The surface this binder covers on its target, a heme oxygenase from Alphaproteobacteria, consists of two proline-containing loops and one face of a helix. The binder is a 94-residue minibinder that meets this surface mainly with its third and fourth helices.

Target sequence: MQLLKNQYEKIVDEICDLRWPALTREELLAIAHAYYYFSVQFCETVEIACRRFPDDRNLQELRNGECMTDNLSPYPGIAAAGEKMNHDEFMRRVVAMSQRSQDDGRRIDELGQAYLAAARRIDPDVRVASLPTYEDGGLARVFTAVLDARDWDDPALAAFHHFLVGHVRLDSNPDMGHGALCRHLVPDDRIVPLWQAFRDLLAGAAPRLAR

Starting binder sequence: MREYSPEEEREMDALLEEGLERYQRVLDRAGPRARKAREELDEIRDALRRGKRFLMFAYFAVSYQRLRDKLPDDPELERELDEIFYGLGEVLAR

Predicted complex (target, then binder):
């Protein structure tokens, strides 16, 4: 028997059903750039969660896997062996490797800043409650869908591929997977705007996804 | 992507092939735990033969990380795998 699907899960379905295999290399580079802004929002949210619940050992372990971590190191040109960084810094370095026009880069920066502004207007308690929706399956589904894209033959895209696969690998660990670390947090229907903003960011970066 | 002269491409491809041959030898020494990585190497080599050097490296990185996760108690093997990974990356950064 299928239970009723949460509203955010319908948005996850929508993102996963986009035309990822049809993306060009340039469109996939735009997606990598847009995803950097999601990674910034996510790292902020993990920090907020740890400040709100300073004695929460599961959230401390989540932070250890996302912030000041070497779990994506080494990667040539981005991370030395043992080098610790936030996952959003890894993505910043991925984006810095890409050679896209200044106009396209500026366009994605504007979309990304609008995304961050939207997320930052949301109540911090609602942002923290969004963590299990990302980590208990939502992002793994999105990453799997993005990995259906075909043209990764670019230095930045190879690094982005590493990031996506690394995240799926890290999240599959039953003891240290990010979903397990967030399951005590109860999702709030007020998180739907966060997922809508993320969908809009991706679709804005590569408009052909929705065609 | 940076354009390479035909001579630069030949040199790059020779160095990349050397790195993949070294990986093959490590996989042969690693025994049954490297079976999946040995299967994956055919696709890695195919990407290089098609001239898709960064695709080859993306596939290599997945295979390398998966193998490294399975061999946590062999620091010498880990060091050799890391040397191959960094070596391939340095060629591609030229």
């Amino acid at each position: 028997m299928q239970l009723l699907k949460n509203q955010y899960e319908k948005i996850v379905d929508e993102i996963c059903d986009l035309r990822w295999p049809a993306l060009t290399r340039e469109e996939l580079l735009a997606i990598a750039h847009a995803y950097y802004y999601f990674s910034v929002q996510f790292c902020e949210t993990v920090e907020i969660a740890c400040r709100r619940f300073p004695d929460d050992r599961n959230l401390q372990e989540l932070r250890n896997g996302e912030c000041m971590t070497d779990n994506l190191s080494p990667y040539p040109g981005i991370a030395a062996a043992g080098e610790k960084m936030n996952h959003d810094e890894f993505m910043r370095r991925v984006v810095a490797m890409s050679q896209r026009s200044q106009d396209d880069g500026r366009r994605i920066d504007e979309l990304g800043q609008a995304y961050l502004a939207a997320a930052r207007r949301i109540d911090p308690d609602v942002r923290v409650a969004s963590l299990p929706t990302y980590e208990d399956g939502g992002l793994a589904r999105v990453f799997t869908a993005v990995l259906d894209a075909r043209d990764w033959d670019d230095p930045a895209l190879a690094a982005f591929h590493h990031f996506l696969v690394g995240h799926v690998r890290l999240d599959s660990n039953p003891d240290m997977g990010h979903g397990a670390l967030c399951r005590h947090l109860v999702p709030d229907d007020r998180i739907v705007p966060l997922w809508q903003a993320f969908r809009d960011l991706l679709a804005g970066a590569a408009p052909r996804l929705a065609r | 992507m940076r354009e390479y002269s035909p001579e630069e491409e030949r040199e790059m491809d020779a160095l990349l092939e050397e790195g993949l041959e070294r990986y093959q030898r490590v996989l042969d020494r690693a025994g049954p735990r490297a079976r999946k990585a040995r299967e994956e190497l055919d696709e890695i080599r195919d990407a290089l033969r098609r001239g898709k050097r960064f695709l080859m490296f993306a596939y290599f990185a997945v295979s390398y990380q998966r193998l490294r996760d399975k061999l946590p108690d062999d620091p010498e093997l880990e060091r050799e795998l890391d040397e191959i990974f960094y070596g391939l990356g340095e060629v591609l950064a030229r």

All structures and binding outcomes here are computed, not measured. Every mutation is in the binder, and each variant is compared with its parent, the best design up to that point.

Binder F54, in helix 3, lies against target D153, D154 and P155, with a backbone hydrogen bond to D153. Binder Y64 only grazes target P74. Do F54K and Y64K together make the binder bind better?

Prediction: No, it binds far worse. The variant has no dependable bound structure. A flexible, charged lysine may be a poor substitute for a ring against proline, even with aspartates nearby, but either mutation could be responsible.

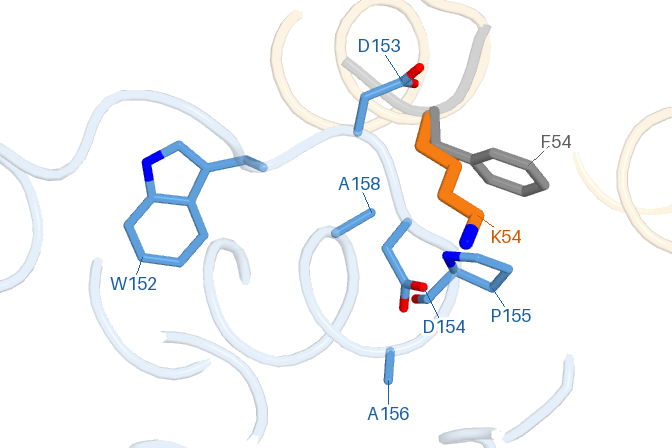
F54K laid onto the parent's pose near target D153, D154 and P155, with the old side chain gray, the new one orange and target residues blue. Only one of the repeated predictions is pictured each time, with dashes for its possible hydrogen bonds; only those that persist from model to model count as bonds in the text.

Binder K52, in a loop, touches target D153, while binder D69, in helix 3, forms a salt bridge with target R169. Is K52N with D69Y expected to increase affinity?

Prediction: No; a large decrease is expected. The complex cannot be modelled with confidence. Each mutation removes a charge that complements its target neighbour, which may explain the loss.

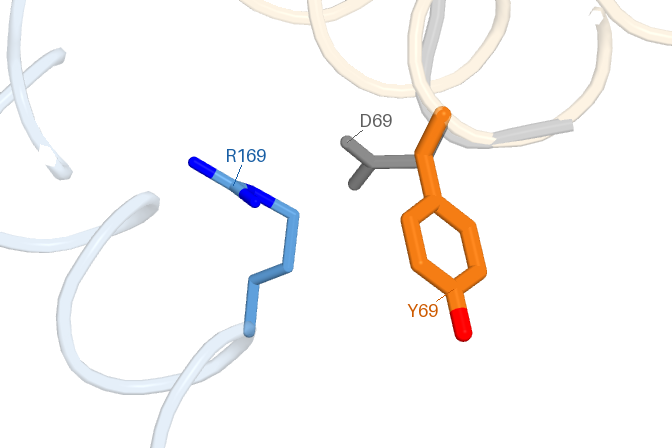
D69Y laid onto the parent's pose beside target R169.

The next variant changes only binder D69, the salt-bridge partner of target R169. True or false: D69N makes it a weaker binder.

Prediction: True, it becomes much weaker. No reliable placement emerges. Asparagine is about the size of aspartate but uncharged, which suggests that this parent depends on the charge pairing.

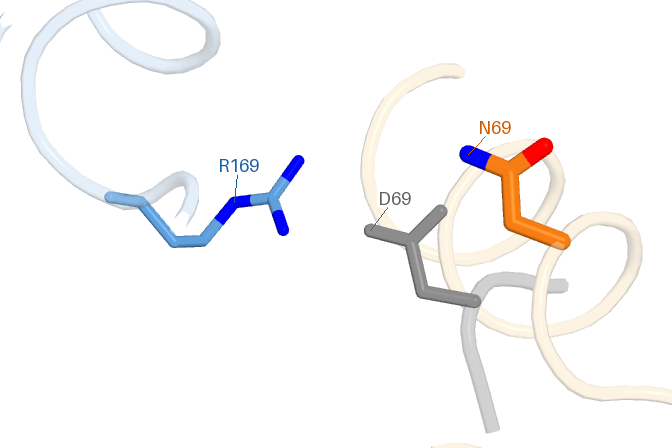
D69N beside target R169.

Binder A93, near the end of helix 4, makes no consistent contact with the target. Is A93Q deleterious to binding?

Prediction: No, it is about neutral. The longer glutamine reaches target P76, but this peripheral contact apparently adds little. The parent is kept.

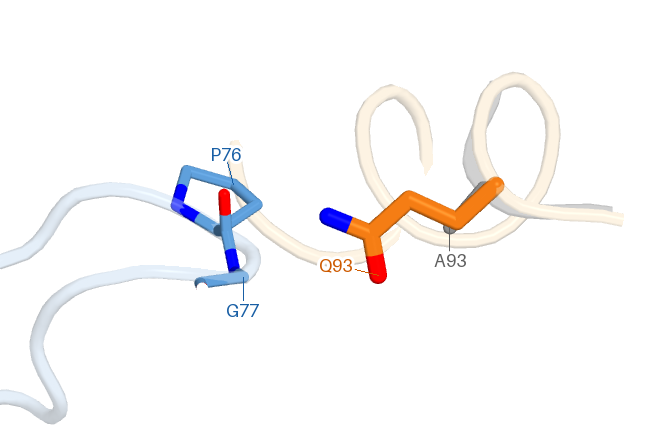
A93Q near target P76 and G77.

In helix 3, binder V62 rests on target V165, and binder Y64 brushes target P74. What happens to binding with V62W and Y64L?

Prediction: Binding probably deteriorates sharply. The binder finds no convincing position on the target. Tryptophan may be too bulky for a place where valine meets valine, though the leucine could also contribute.

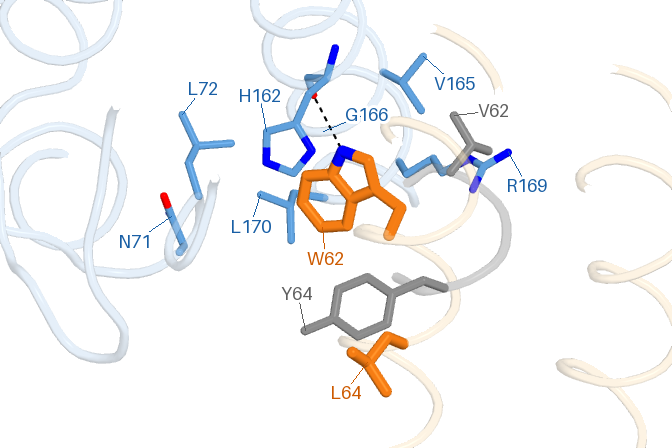
V62W and Y64L, with target residues including L72, H162, V165 and R169.

Now binder V62, the neighbour of target V165, changes alone. Does V62H confer improved recognition of the target?

Prediction: No, recognition worsens. Histidine still touches V165, but the backbone hydrogen bond from binder R53 to target D153 disappears. A larger, more polar side chain may shift helix 3, consistent with the tryptophan result.

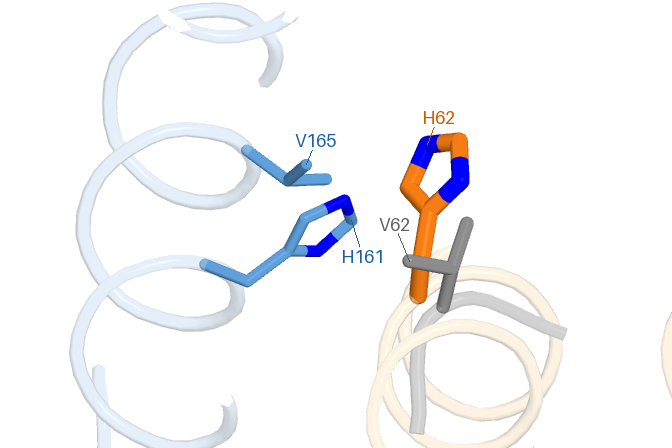
V62H near target H161 and V165.

Binder A58, in helix 3, sits against target A158 and H161, while binder K70 has no lasting target contact. Do A58T and K70R improve binding?

Prediction: Yes, binding goes up. T58 touches H161, R70 still makes no steady contact, and binder Q65 now rests against target R169. Threonine may fill the space by the target helix better, but neither mutation is tested alone. Both pass into the new parent.

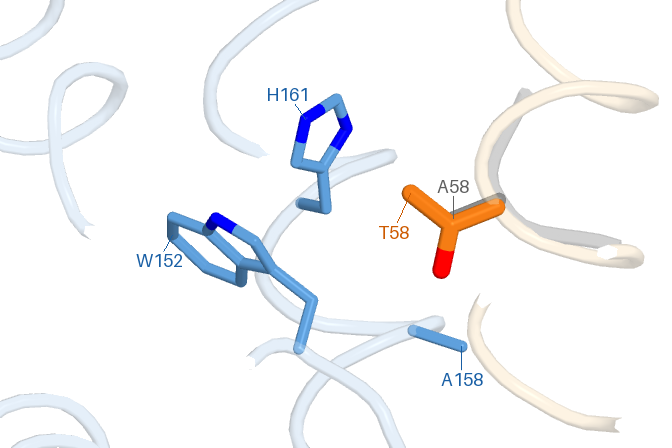
A58T near target W152, A158 and H161.

In this parent, binder M1 touches target P155, and binder F57, in helix 3, lies on target Y75 and P76. Is M1F with F57W expected to increase affinity?

Prediction: No; a decrease is expected. F1 and W57 keep those contacts and add hydrogen bonds, F1 through a backbone bond with target Q99 and W57 with Y75. However, binder F85 loses Y75 and binder Y86 loses P76. The bigger ring at 57 may crowd helix 4 off this loop, at a cost the new bonds do not repay.

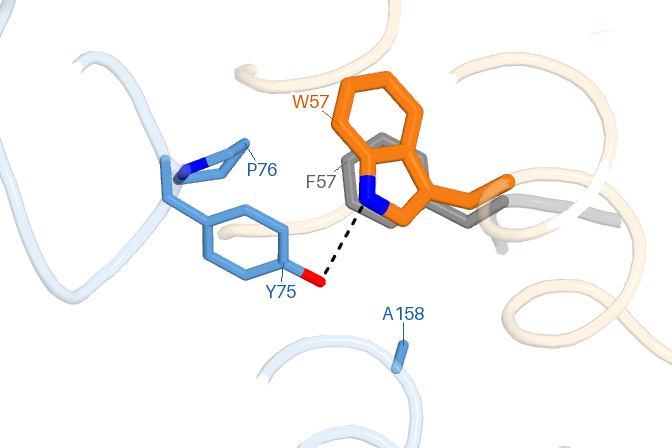
F57W near target Y75, P76 and A158.

Binder F54 covers target D153, D154 and P155 and holds D153 by a backbone hydrogen bond. True or false: F54W weakens binding.

Prediction: False, it becomes a stronger binder. W54 keeps the same partners and the bond, while binder F85 loses touch with target P74. The contacts alone do not explain the gain, though a broader ring may cover the loop more fully. F54W is carried forward.

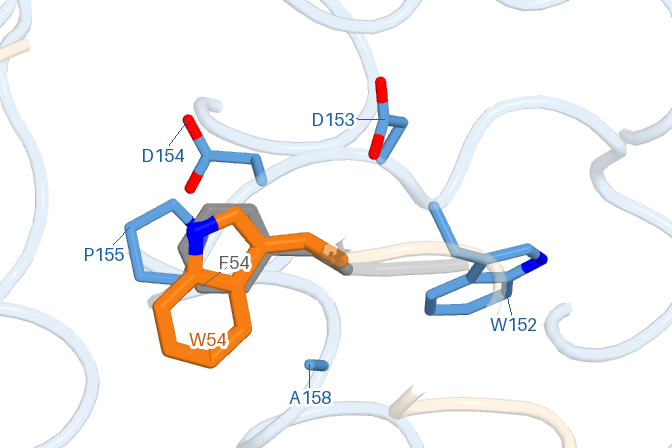
F54W beside target D153, D154 and P155.

Binder W54 and its neighbour L55 both touch target D153 and form backbone hydrogen bonds with it. Is W54F with L55I deleterious to binding?

Prediction: Yes, strongly deleterious. Both bonds survive, I55 also reaches target W152, and binder V62 gains contact with target V165, so the contacts offer little explanation. Undoing the tryptophan presumably accounts for part of the loss, and isoleucine's branch close to the backbone may add strain.

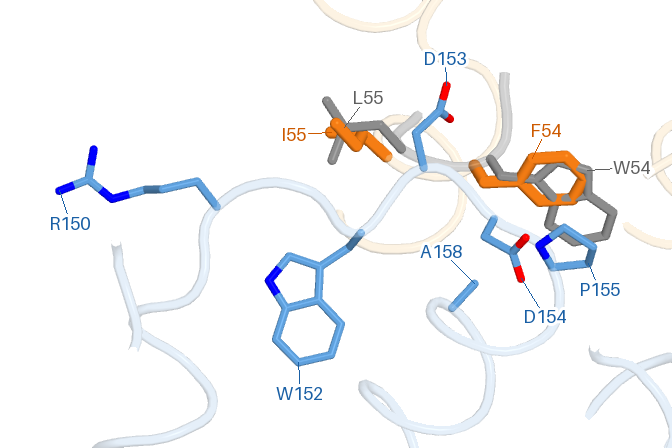
W54F and L55I near target W152, D153, D154 and P155.

Binder F57 lies on target Y75 and P76, and binder Q65, also in helix 3, leans on target R169. What happens to binding with F57Y and Q65S?

Prediction: Binding probably deteriorates. Y57 keeps Y75 but loses P76, and the short serine scarcely reaches R169. Both positions give up contact, so either could be the cause.

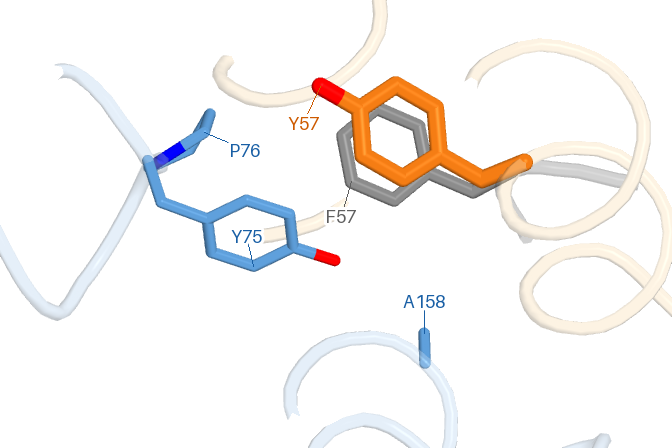
F57Y near target Y75, P76 and A158.

Binder W54 meets the target's D153 to P155 stretch with both its ring and its backbone. Does W54P confer improved recognition?

Prediction: No, recognition worsens greatly. Proline touches the same residues, but the backbone bond to D153 is gone, as is the bond from binder Y86 to the backbone of target A79. Proline has neither a backbone NH to donate nor a broad aromatic face, and both probably matter.

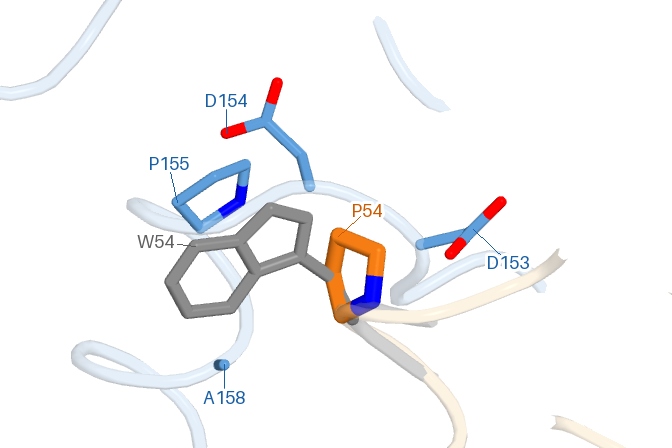
W54P beside target D153, D154 and P155.

Binder Q65 rests on target R169, and binder A93 has no steady partner. Do Q65Y and A93Q make the binder bind better?

Prediction: Yes, binding goes up. Y65 sits against target P74 and H162 and hydrogen-bonds to the backbone of S73 and P74. Q93 bonds to the backbone of target P76, and binder F85 regains P74. Tyrosine, bridging the target's loop and helix, is the likelier source of the gain, since A93Q alone was neutral in an earlier parent, but the two may cooperate. Both are carried forward.

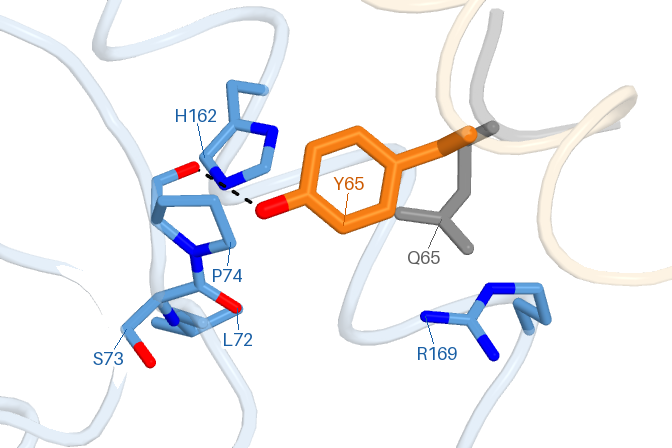
Q65Y near target S73, P74, H162 and R169.

Binder W54 and L55 still grip target D153 through backbone hydrogen bonds, with the tryptophan also covering D154 and P155. Is W54R with L55I expected to increase affinity?

Prediction: No; a large decrease is expected. No trustworthy complex is obtained. As with lysine, a positive charge at 54 seems unable to replace the ring. L55I also appears in an earlier large loss, however, so the blame cannot be divided.

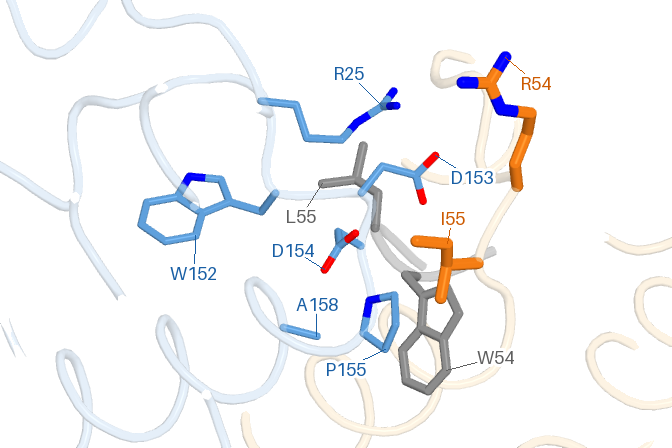
W54R and L55I laid onto the parent's pose near target R25, D153, D154 and P155.

Binder Y65 bonds to the backbone of target S73 and P74 and touches H162, while binder F85, in helix 4, spans target P74, Y75 and P76. True or false: Y65I with F85I weakens binding.

Prediction: True, it becomes much weaker. I65 touches H162 and R169 but loses the bonds to the loop, and I85 keeps only P76. Binder M1 gains a backbone bond with target Q99, and W54 reaches target A158, without making up the difference. Removing both rings probably loosens the hold on the P74 loop.

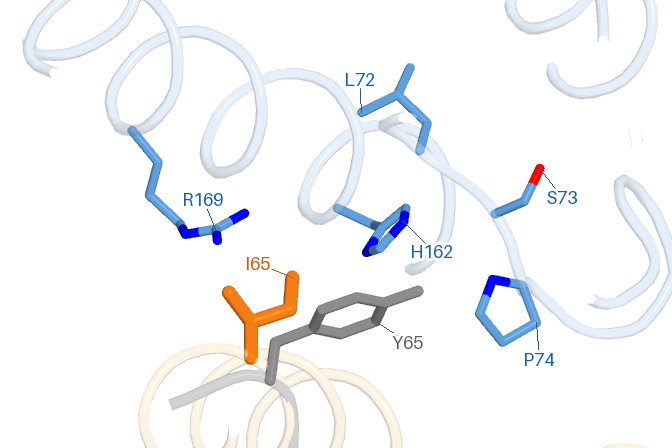
Y65I near target S73, P74, H162 and R169.

The best design overall carries F54W, A58T, Q65Y, K70R and A93Q. It is predicted to bind far better than the starting binder, with a confidently modelled interface.

Final binder sequence: MREYSPEEEREMDALLEEGLERYQRVLDRAGPRARKAREELDEIRDALRRGKRWLMFTYFAVSYYRLRDRLPDDPELERELDEIFYGLGEVLQR

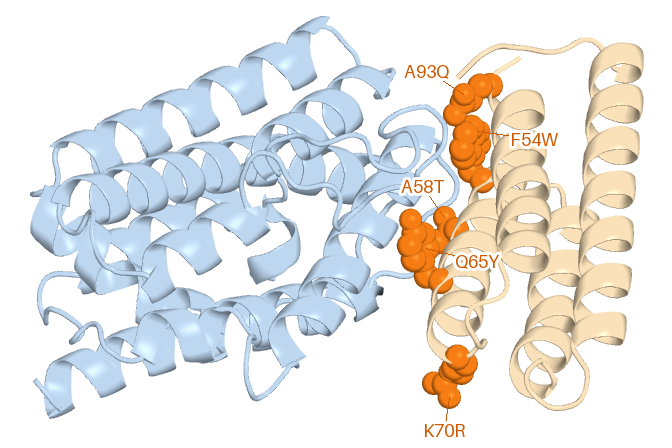
The whole final complex, with the target pale blue, the binder pale orange and the side chains that differ from the start as orange spheres.

The predictions favor a binder that holds both target loops with aromatic rings and with hydrogen bonds involving the backbone. At target D153 to P155, they favor tryptophan at binder 54 and leucine retained at 55, both bonded to D153. At target S73 to P76, they favor binder F57, F85 and Y86, the last also bonding to the backbone of target A79 and A81, together with Y65, whose hydroxyl can reach the loop backbone. Binder Q93 adds a bond at the edge.

Facing the target helix, modest side chains fare best: threonine at binder 58, gained alongside K70R, and valine at 62. Aspartate at binder 69 appears important in the starting design, although its salt bridge with target R169 is not among the final contacts.

The predictions argue against proline at 54, histidine at 62 and an uncharged residue at 69 in the starting design. With less certainty, because these mutations come in pairs, they also disfavor a positive charge at 54, isoleucine at 55, larger rings at 57, tryptophan at 62 and the removal of the rings at 65 and 85.